# Mutating a minibinder against a bacterial rhodanese domain-containing protein

The surface covered by this 75-residue helical minibinder lay on a bacterial rhodanese domain-containing protein. It comprised the target's N-terminal stretch, the glutamate-bearing start of the following helix, and a neighbouring loop presenting a phenylalanine and an aspartate.

Target sequence: MEIKIITREELVNLQKEKKPKLIDVLDRKSYEKEHLPGALSIPLDELSGKAGELLPNKDELIITYCGGFDCPASTKAAKILLGQGYKNVLDYKGGLEDYKAGKLPLESGCHCQ

Starting binder: NNRRYRRDYRRLRRKLQKVKRGEEKDIKVIKKLKREIKKVANEMVNDEKADKKLQRKVHRLLAESSRIVSEAEAQ

Computed backbone of the complex, before any changes:
Amino acid sequence: MEIKIITREELVNLQKEKKPKLIDVLDRKSYEKEHLPGALSIPLDELSGKAGELLPNKDELIITYCGGFDCPASTKAAKILLGQGYKNVLDYKGGLEDYKAGKLPLESGCHCQ
Amino acid sequence: NNRRYRRDYRRLRRKLQKVKRGEEKDIKVIKKLKREIKKVANEMVNDEKADKKLQRKVHRLLAESSRIVSEAEAQ
């Protein structure tokens, strides 16, 4: 099981060509403040218990991200998902930090569900 | 592996600085540079003993090279 990272430009291309599941693994308060467009909120400490229910298709493309290059949570999340049999998991290691540097629009989550 | 990662980082950083100074303009060469940086970044993320400070430097180098490639492709 090897983690594969992607860049912001690769993320944008994948979003255009496929419908990846974007997983924000930061806490709920961070997600509500700002997250990548269309991202689901599954905090890292809940992922092991909730992945089967929230991500029932183990063959779909899943991309994990968190706060930025210094945040280990997206990589840990990718490892958890790979260990649970998810086959197509990518780590957007640059996270919110890198996304903001690209000046791409973010969403806020008053009732994103 | 950290000694090798540090040597690779210095080499790749030097090459990227040449690109930033305009001393390398061939898009094919710049894309290859990005791929080399990404290879090191992927190796480090899978190495639990990788120096975290160095890993951050490599990831930022990758992000910078990716931005340069993207800007070059937009022209």
């Amino acid at each position: 099981m090897e983690i594969k990272i992607i860049t912001r430009e690769e993320l944008v291309n994948l979003q255009k060509e496929k419908k990846p599941k974007l997983i924000d693994v930061l806490d709920r308060k961070s997600y509500e403040k700002e997250h990548l467009p269309g991202a689901l909120s599954i905090p890292l400490d809940e992922l092991s218990g909730k992945a089967g229910e929230l991500l029932p298709n183990k063959d779909e493309l899943i991309i994990t991200y968190c706060g930025g290059f210094d945040c280990p949570a997206s990589t840990k999340a990718a490892k958890i998902l790979l260990g649970q049999g998810y086959k197509n998991v990518l780590d957007y290691k640059g996270g919110l930090e890198d996304y903001k540097a690209g000046k791409l629009p973010l969403e806020s989550g008053c009732h994103c569900q | 592996n950290n000694r090798r990662y540090r040597r690779d980082y210095r080499r790749l950083r030097r090459k990227l600085q040449k690109v930033k100074r305009g001393e390398e303009k061939d898009i094919k060469v710049i894309k290859k540079l990005k791929r080399e940086i990404k290879k090191v970044a992927n190796e480090m993320v899978n190495d639990e003993k990788a120096d975290k400070k160095l890993q951050r430097k490599v990831h930022r180098l990758l992000a910078e090279s990716s931005r340069i490639v993207s800007e070059a492709e937009a022209q």

On binder helix 2, Asn42 and Asn46 hydrogen-bonded to the backbone of target Ile5 and Ile3, respectively. Binder Val45 rested against both isoleucines, and Lys38 formed a salt bridge with target Glu10. On binder helix 3, Ser66 hydrogen-bonded to target Thr7 and Glu9, while binder Arg56, His59, Arg60 and Ala63 covered the region around target Phe69 and Asp70.

Each round applied script-chosen mutations to the best binder so far, called the baseline. Every structure, and every gain, loss or neutral result, was a computed estimate rather than a measurement. Below, residues belong to the binder unless marked as the target's.

## Round 1: p.Val45Ile/p.Asn46Lys

With isoleucine and lysine side by side on helix 2, the modelled interface deteriorated sharply. Val45 had touched target Ile3, Ile5 and Thr75, and Asn46 had bonded to the target backbone. The binder now sat differently, and neither replacement kept a stable contact. Extra bulk or the lost amide could have been responsible.

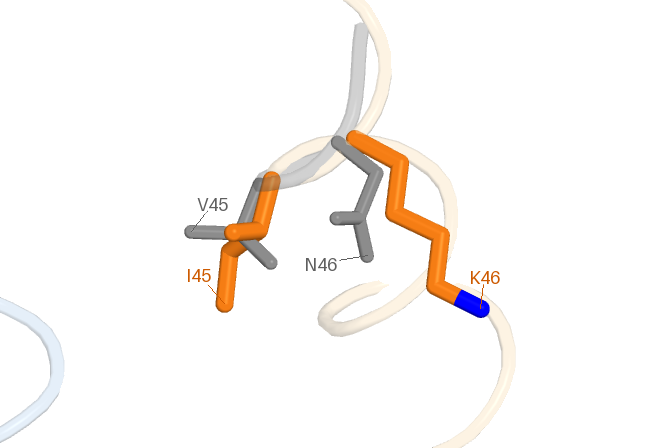
The p.Val45Ile/p.Asn46Lys mutations, old side chains gray and new ones orange, with the old binder overlaid on the new pose and no target residue (otherwise blue) near enough to draw. Only one of the repeated predictions is pictured each time, with dashes for its possible hydrogen bonds; the text counts only contacts that most of the models share.

## Round 2: p.Asn46Ser/p.Arg67Tyr

Serine on helix 2 and tyrosine on helix 3 produced a large deterioration. The binder again shifted, leaving Ser46 without a lasting partner. Whereas Arg67 had grazed target Arg8 and Glu9, Tyr67 lay against target Ile3, Ile5 and Thr75 and bonded to the Ile3 backbone. It thus occupied the patch previously held by helix 2.

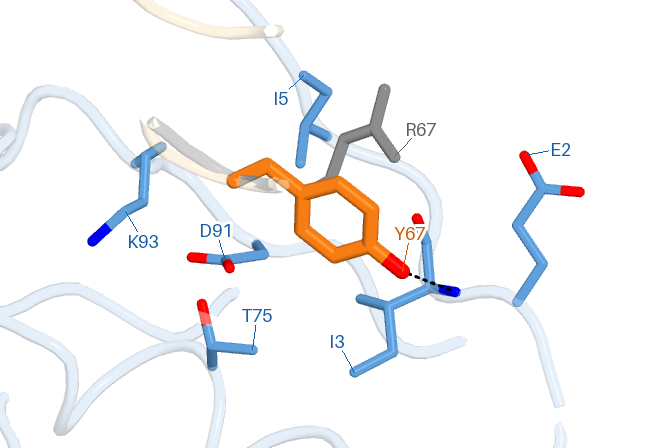
The p.Arg67Tyr mutation near target Ile3, Ile5 and Thr75, with the old binder overlaid on the new pose.

## Round 3: p.Asn42Ser/p.Arg60Gln

Shortening Asn42 and neutralizing Arg60 left the modelled interface about level, so the baseline stayed. Ser42 lost the backbone bond to target Ile5. Gln60 still touched target Phe69 but gave up salt bridges to target Asp70 and Glu97. Arg56 picked up the latter partner, which may have compensated.

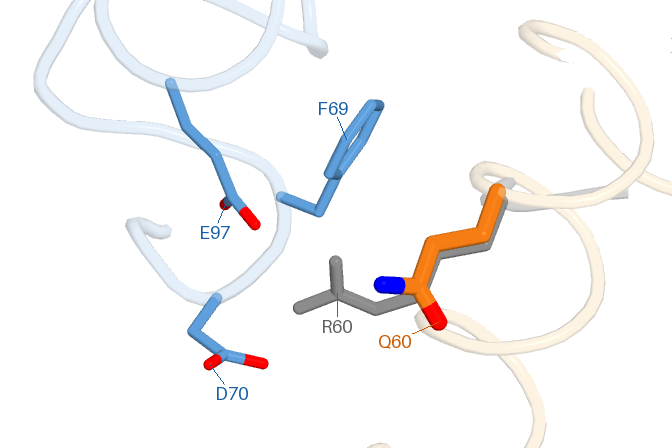
The p.Arg60Gln mutation with target Phe69, Asp70 and Glu97.

## Round 4: p.Asn46His/p.Ala63Phe

Histidine entered helix 2 and phenylalanine helix 3, and the modelled interface deteriorated severely. The variant could not be placed reliably, so its contacts were unknown. Histidine may have disrupted the bond from Asn46 to target Ile3, or a rigid ring may not have fitted where Ala63 had met target Phe69.

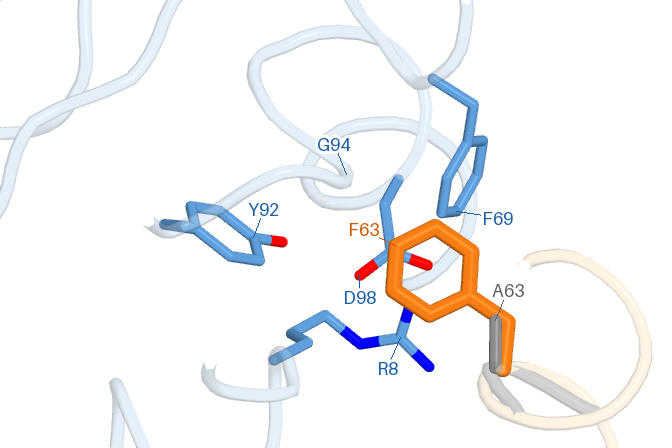
The p.Ala63Phe mutation, overlaid on the earlier pose, with target Phe69, Tyr92, Gly94 and Asp98.

## Round 5: p.Lys38Arg/p.Ser66Gln

When Lys38 became arginine and Ser66 glutamine, the modelled interface deteriorated. Arg38 kept the salt bridge to target Glu10 and added a backbone bond to target Ile5. Gln66 leaned on target Glu9 and Glu10 without serine's hydrogen bonds, suggesting that its polar group reached too far. His59 and Arg60 also lost packing.

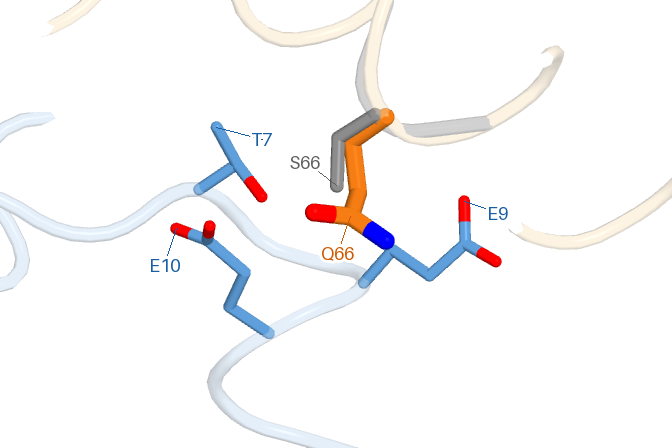
The p.Ser66Gln mutation with target Thr7, Glu9 and Glu10, the old binder overlaid on the new pose.

## Round 6: p.Glu36Asp/p.Gln55Glu

A shorter acid on helix 2 and a new acid on helix 3 improved the modelled interface, and both entered the baseline. Neither position held a consistent target contact before or after, so direct contacts did not explain the gain.

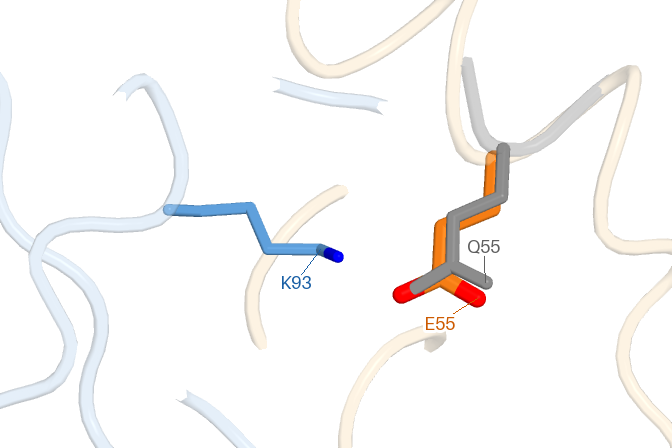
The p.Gln55Glu mutation with target Lys93.

## Round 7: p.Ala41Leu/p.Arg60Lys

Leucine on helix 2, paired with lysine on helix 3, made the modelled interface much worse. Leu41 packed against target Ile5, which alanine had only brushed. Lys60, however, lost arginine's packing on target Phe69 and its salt bridge to target Glu97, despite keeping the charge. Further along the helix, Ser66 let go of target Thr7.

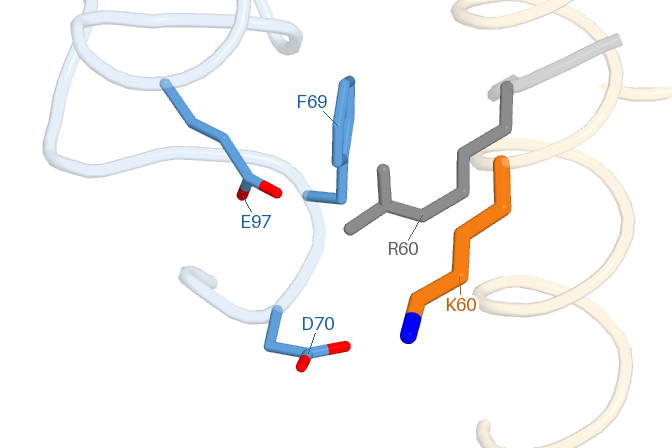
The p.Arg60Lys mutation with target Phe69, Asp70 and Glu97.

## Round 8: p.Ile30Lys/p.Ala63Gln

With lysine on helix 2 and glutamine on helix 3, the modelled interface improved, and the pair was carried forward. Position 30 had no stable target partner either way. Gln63 exchanged alanine's contact with target Phe69 for a hydrogen bond to target Asp98, a plausible source of the gain, though it was never tested alone. Lys38 also gained a backbone bond to target Ile5, while Arg60 lost its hold on target Phe69 and Glu97.

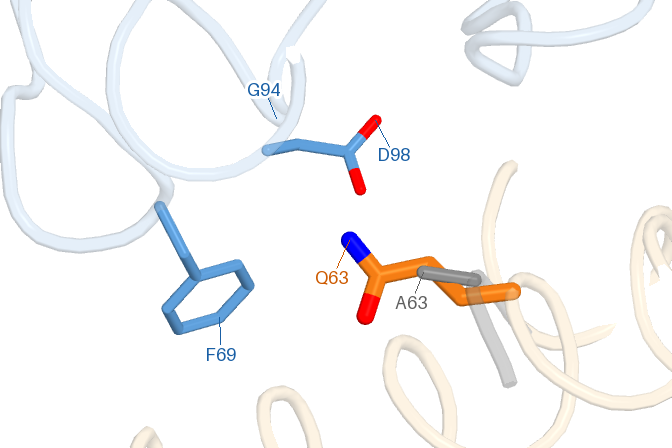
The p.Ala63Gln mutation with target Phe69, Gly94 and Asp98.

## Round 9: p.Glu55Leu/p.His59Leu

Two leucines on helix 3 made little difference and were not retained. In this baseline, Glu55 and His59 both touched target Phe69. Leu55 lost that contact, but Leu59 kept it and added target Lys93, suggesting that a nonpolar side chain could stand in for histidine.

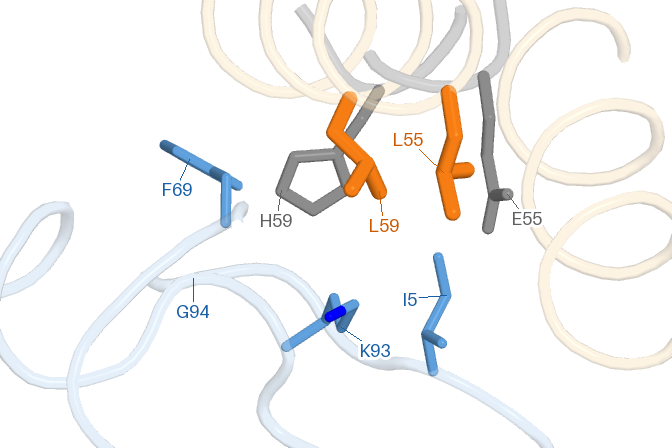
The p.Glu55Leu/p.His59Leu mutations with target Ile5, Phe69 and Lys93.

## Round 10: p.Asn42Trp/p.Glu55Trp

Placing a tryptophan on each contacting helix caused a steep deterioration, and no dependable binding arrangement emerged. Asn42 had bonded to the backbone of target Ile5, and Glu55 had rested on target Phe69. A large indole ring may have crowded either site.

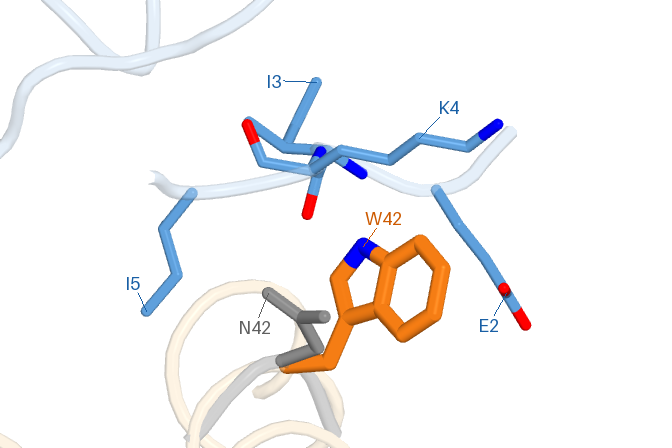
The p.Asn42Trp mutation with target Glu2, Ile3, Lys4 and Ile5.

## Round 11: p.Lys38Arg/p.Ser66Ile

Arginine returned at position 38, now with isoleucine at 66, and the modelled interface deteriorated greatly. Arg38 retained the salt bridge to target Glu10 but not the backbone bond. Ile66 touched target Thr7, Glu9 and Glu10, yet had no hydroxyl for hydrogen bonding, and Gln63 lost its bond to target Asp98. As in round 5, packing seemed a poor substitute for serine's polar contacts.

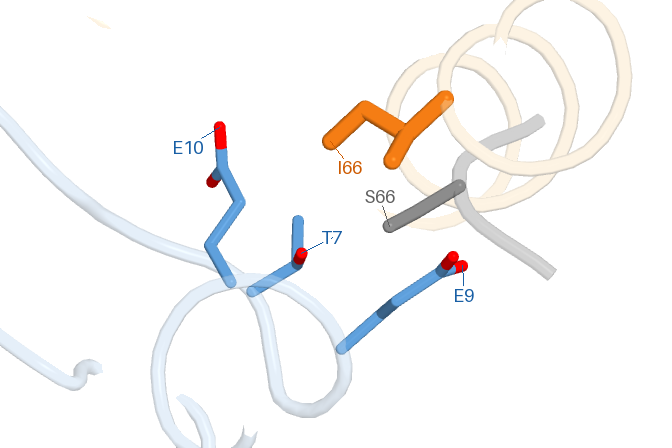
The p.Ser66Ile mutation with target Thr7, Glu9 and Glu10.

## Round 12: p.Val45Leu/p.Glu55Val

After Val45 became leucine and Glu55 valine, the modelled interface was far poorer. Leu45 still met target Ile3 and Ile5 but traded target Lys93 for Thr75, while Val55 lost target Phe69. Hydrogen bonds from Lys38 to target Ile5 and from Ser66 to target Thr7 also disappeared. Together with round 1, this hinted that extra bulk at 45 disturbed the binder's seating.

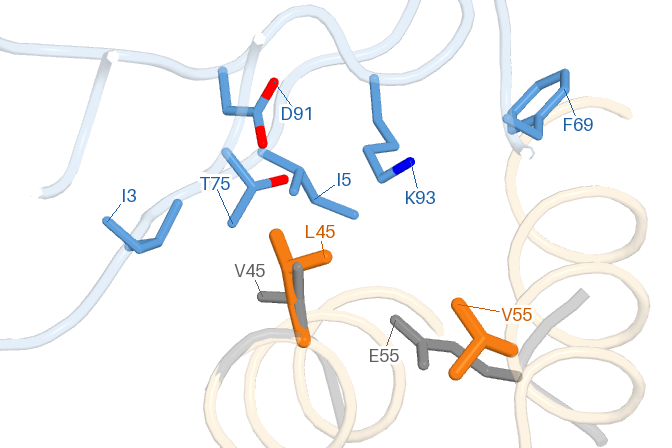
The p.Val45Leu/p.Glu55Val mutations with target Ile3, Ile5, Phe69, Thr75 and Lys93.

## Round 13: p.Glu55Arg/p.Arg56Trp

Reversing the charge at 55 and putting tryptophan at 56 led to a major deterioration. Both helix 3 positions still contacted target Phe69, but the salt bridge from Arg56 to target Asp70 was gone, as was the contact between Val45 and target Lys93. Tryptophan's bulk, or a positive charge near that lysine, may have contributed.

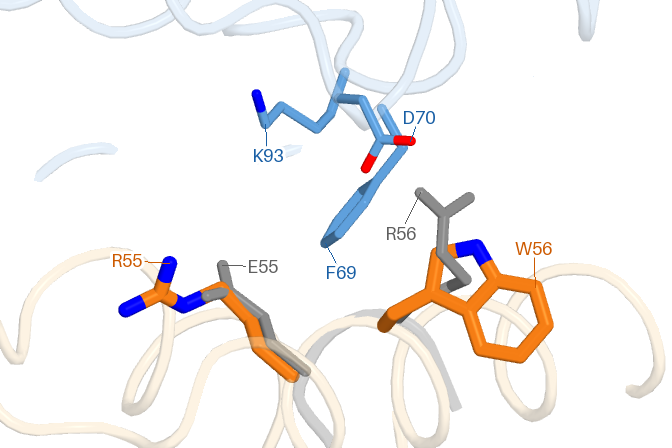
The p.Glu55Arg/p.Arg56Trp mutations with target Phe69, Asp70 and Lys93.

## Round 14: p.Asn46Ser/p.Arg56Gln

With serine at 46 and glutamine at 56, the modelled interface held steady, and the baseline stood. Ser46 packed less than asparagine but preserved the backbone bond to target Ile3. Gln56 stayed against target Phe69 without bridging to target Asp70, so losing that bridge was probably not the whole explanation for round 13.

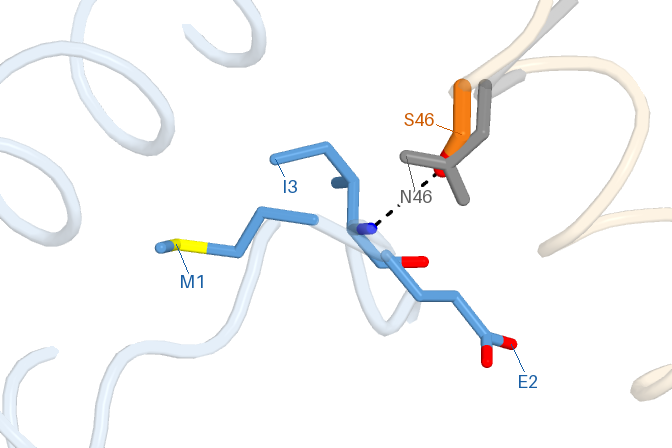
The p.Asn46Ser mutation with target Met1, Glu2 and Ile3.

## Round 15: p.Lys38Arg/p.Glu55Leu

Arginine at 38 combined with leucine at 55 was roughly neutral and was not adopted. Arg38 lost the backbone bond but maintained the bridge to target Glu10, and Leu55 touched target Phe69 as glutamate had. This tolerance of arginine pointed to the Ser66 replacements as the likelier problem in rounds 5 and 11.

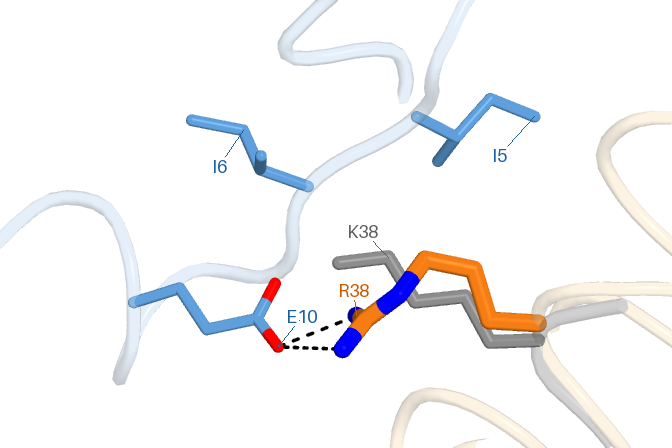
The p.Lys38Arg mutation with target Ile5, Ile6 and Glu10.

## Round 16: p.Lys34Arg/p.Glu55Asp

Two charge-preserving swaps, on helices 2 and 3, made the modelled interface deteriorate markedly. Arg34 lost the salt bridge that lysine had formed with target Glu10, while Asp55 remained against target Phe69. Ser66 also lost its bonds to target Thr7 and Glu9, so conservative mutations apparently unsettled contacts beyond their own sites.

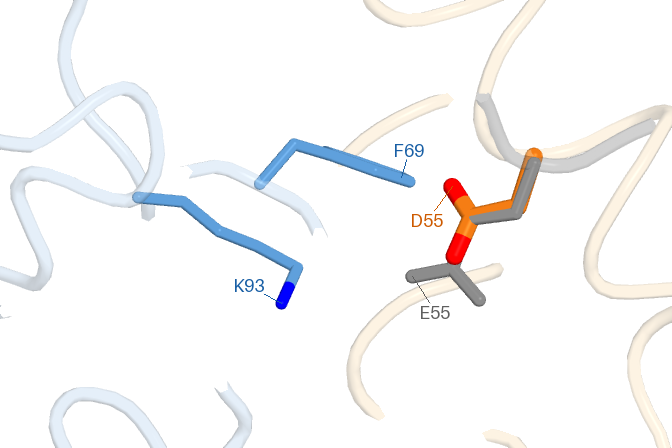
The p.Glu55Asp mutation with target Phe69 and Lys93.

## Round 17: p.Lys34Phe/p.Glu48Asp

Phenylalanine on helix 2 and aspartate in the following loop improved the modelled interface, giving a new baseline. In place of lysine's salt bridge, Phe34 packed against target Thr7 and Glu10, presumably using their carbon-rich portions. Position 48 only skimmed target Lys79 before and after. The ring was therefore the likelier contributor, although the mutations were not separated.

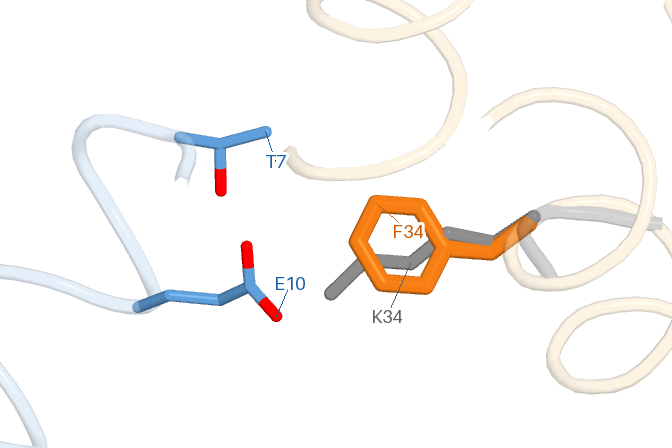
The p.Lys34Phe mutation with target Thr7 and Glu10.

## Round 18: p.Glu55Met/p.Arg67Tyr

Methionine and tyrosine on helix 3 left the modelled interface essentially unchanged, and neither was kept. Met55 made slighter contact with target Phe69 than glutamate had. Tyr67 removed a positive charge close to target Arg8 but scarcely reached target Glu9. Reduced repulsion and reduced packing may have offset each other.

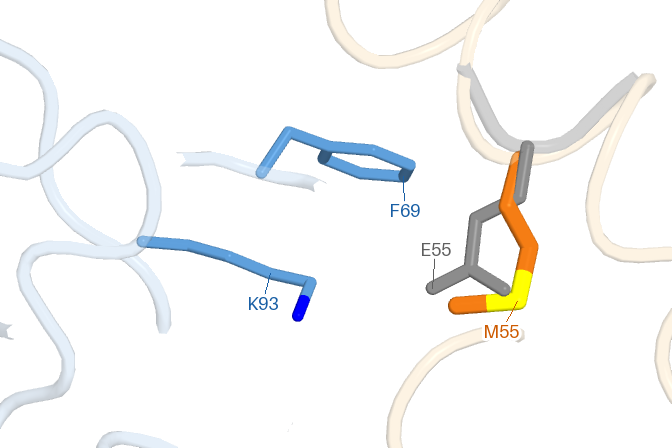
The p.Glu55Met mutation with target Phe69 and Lys93.

## The resulting design

The best design came from round 17 and carried p.Ile30Lys/p.Lys34Phe/p.Glu36Asp/p.Glu48Asp/p.Gln55Glu/p.Ala63Gln. Its modelled interface was much better than the starting one and was predicted with confidence.

Final binder: NNRRYRRDYRRLRRKLQKVKRGEEKDIKVKKKLFRDIKKVANEMVNDDKADKKLERKVHRLLQESSRIVSEAEAQ

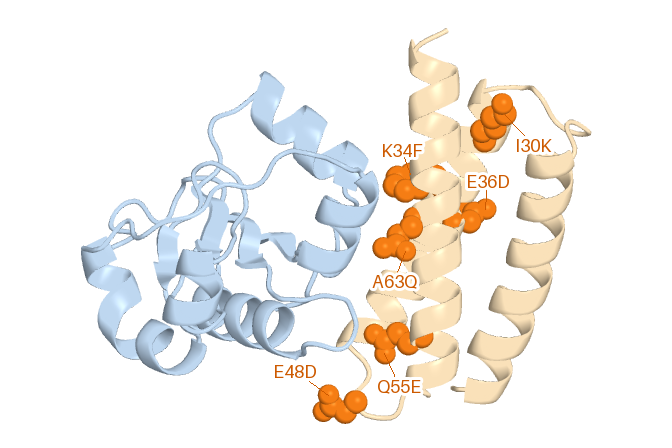
The whole final complex, with the target pale blue, the binder pale orange and side chains that differ from the start as orange spheres.

## What this target wanted from a binder

On helix 2, the predictions favored compact hydrogen-bonding side chains at 42 and 46, facing the backbone of target Ile5 and Ile3, with valine at 45 against those isoleucines. They also favored a positive charge at 38 for target Glu10 and phenylalanine at 34 over target Thr7 and Glu10.

On helix 3, they favored serine at 66 for target Thr7 and Glu9, and glutamine at 63 reaching target Asp98. Glu55, Arg56 and His59 covered target Phe69 with some latitude: leucine or methionine at 55, glutamine at 56 and leucine at 59 all appeared in neutral variants.

The predictions argued against enlarging Val45, replacing Ser66 with longer side chains, and placing bulky aromatics at 42, 55, 56 or 63. Lysine or histidine at 46, and valine, arginine or aspartate at 55, also accompanied large losses. Because every mutation came with a partner, these preferences remained inferences, but added packing repeatedly failed to rescue variants that had lost hydrogen bonds from Ser66.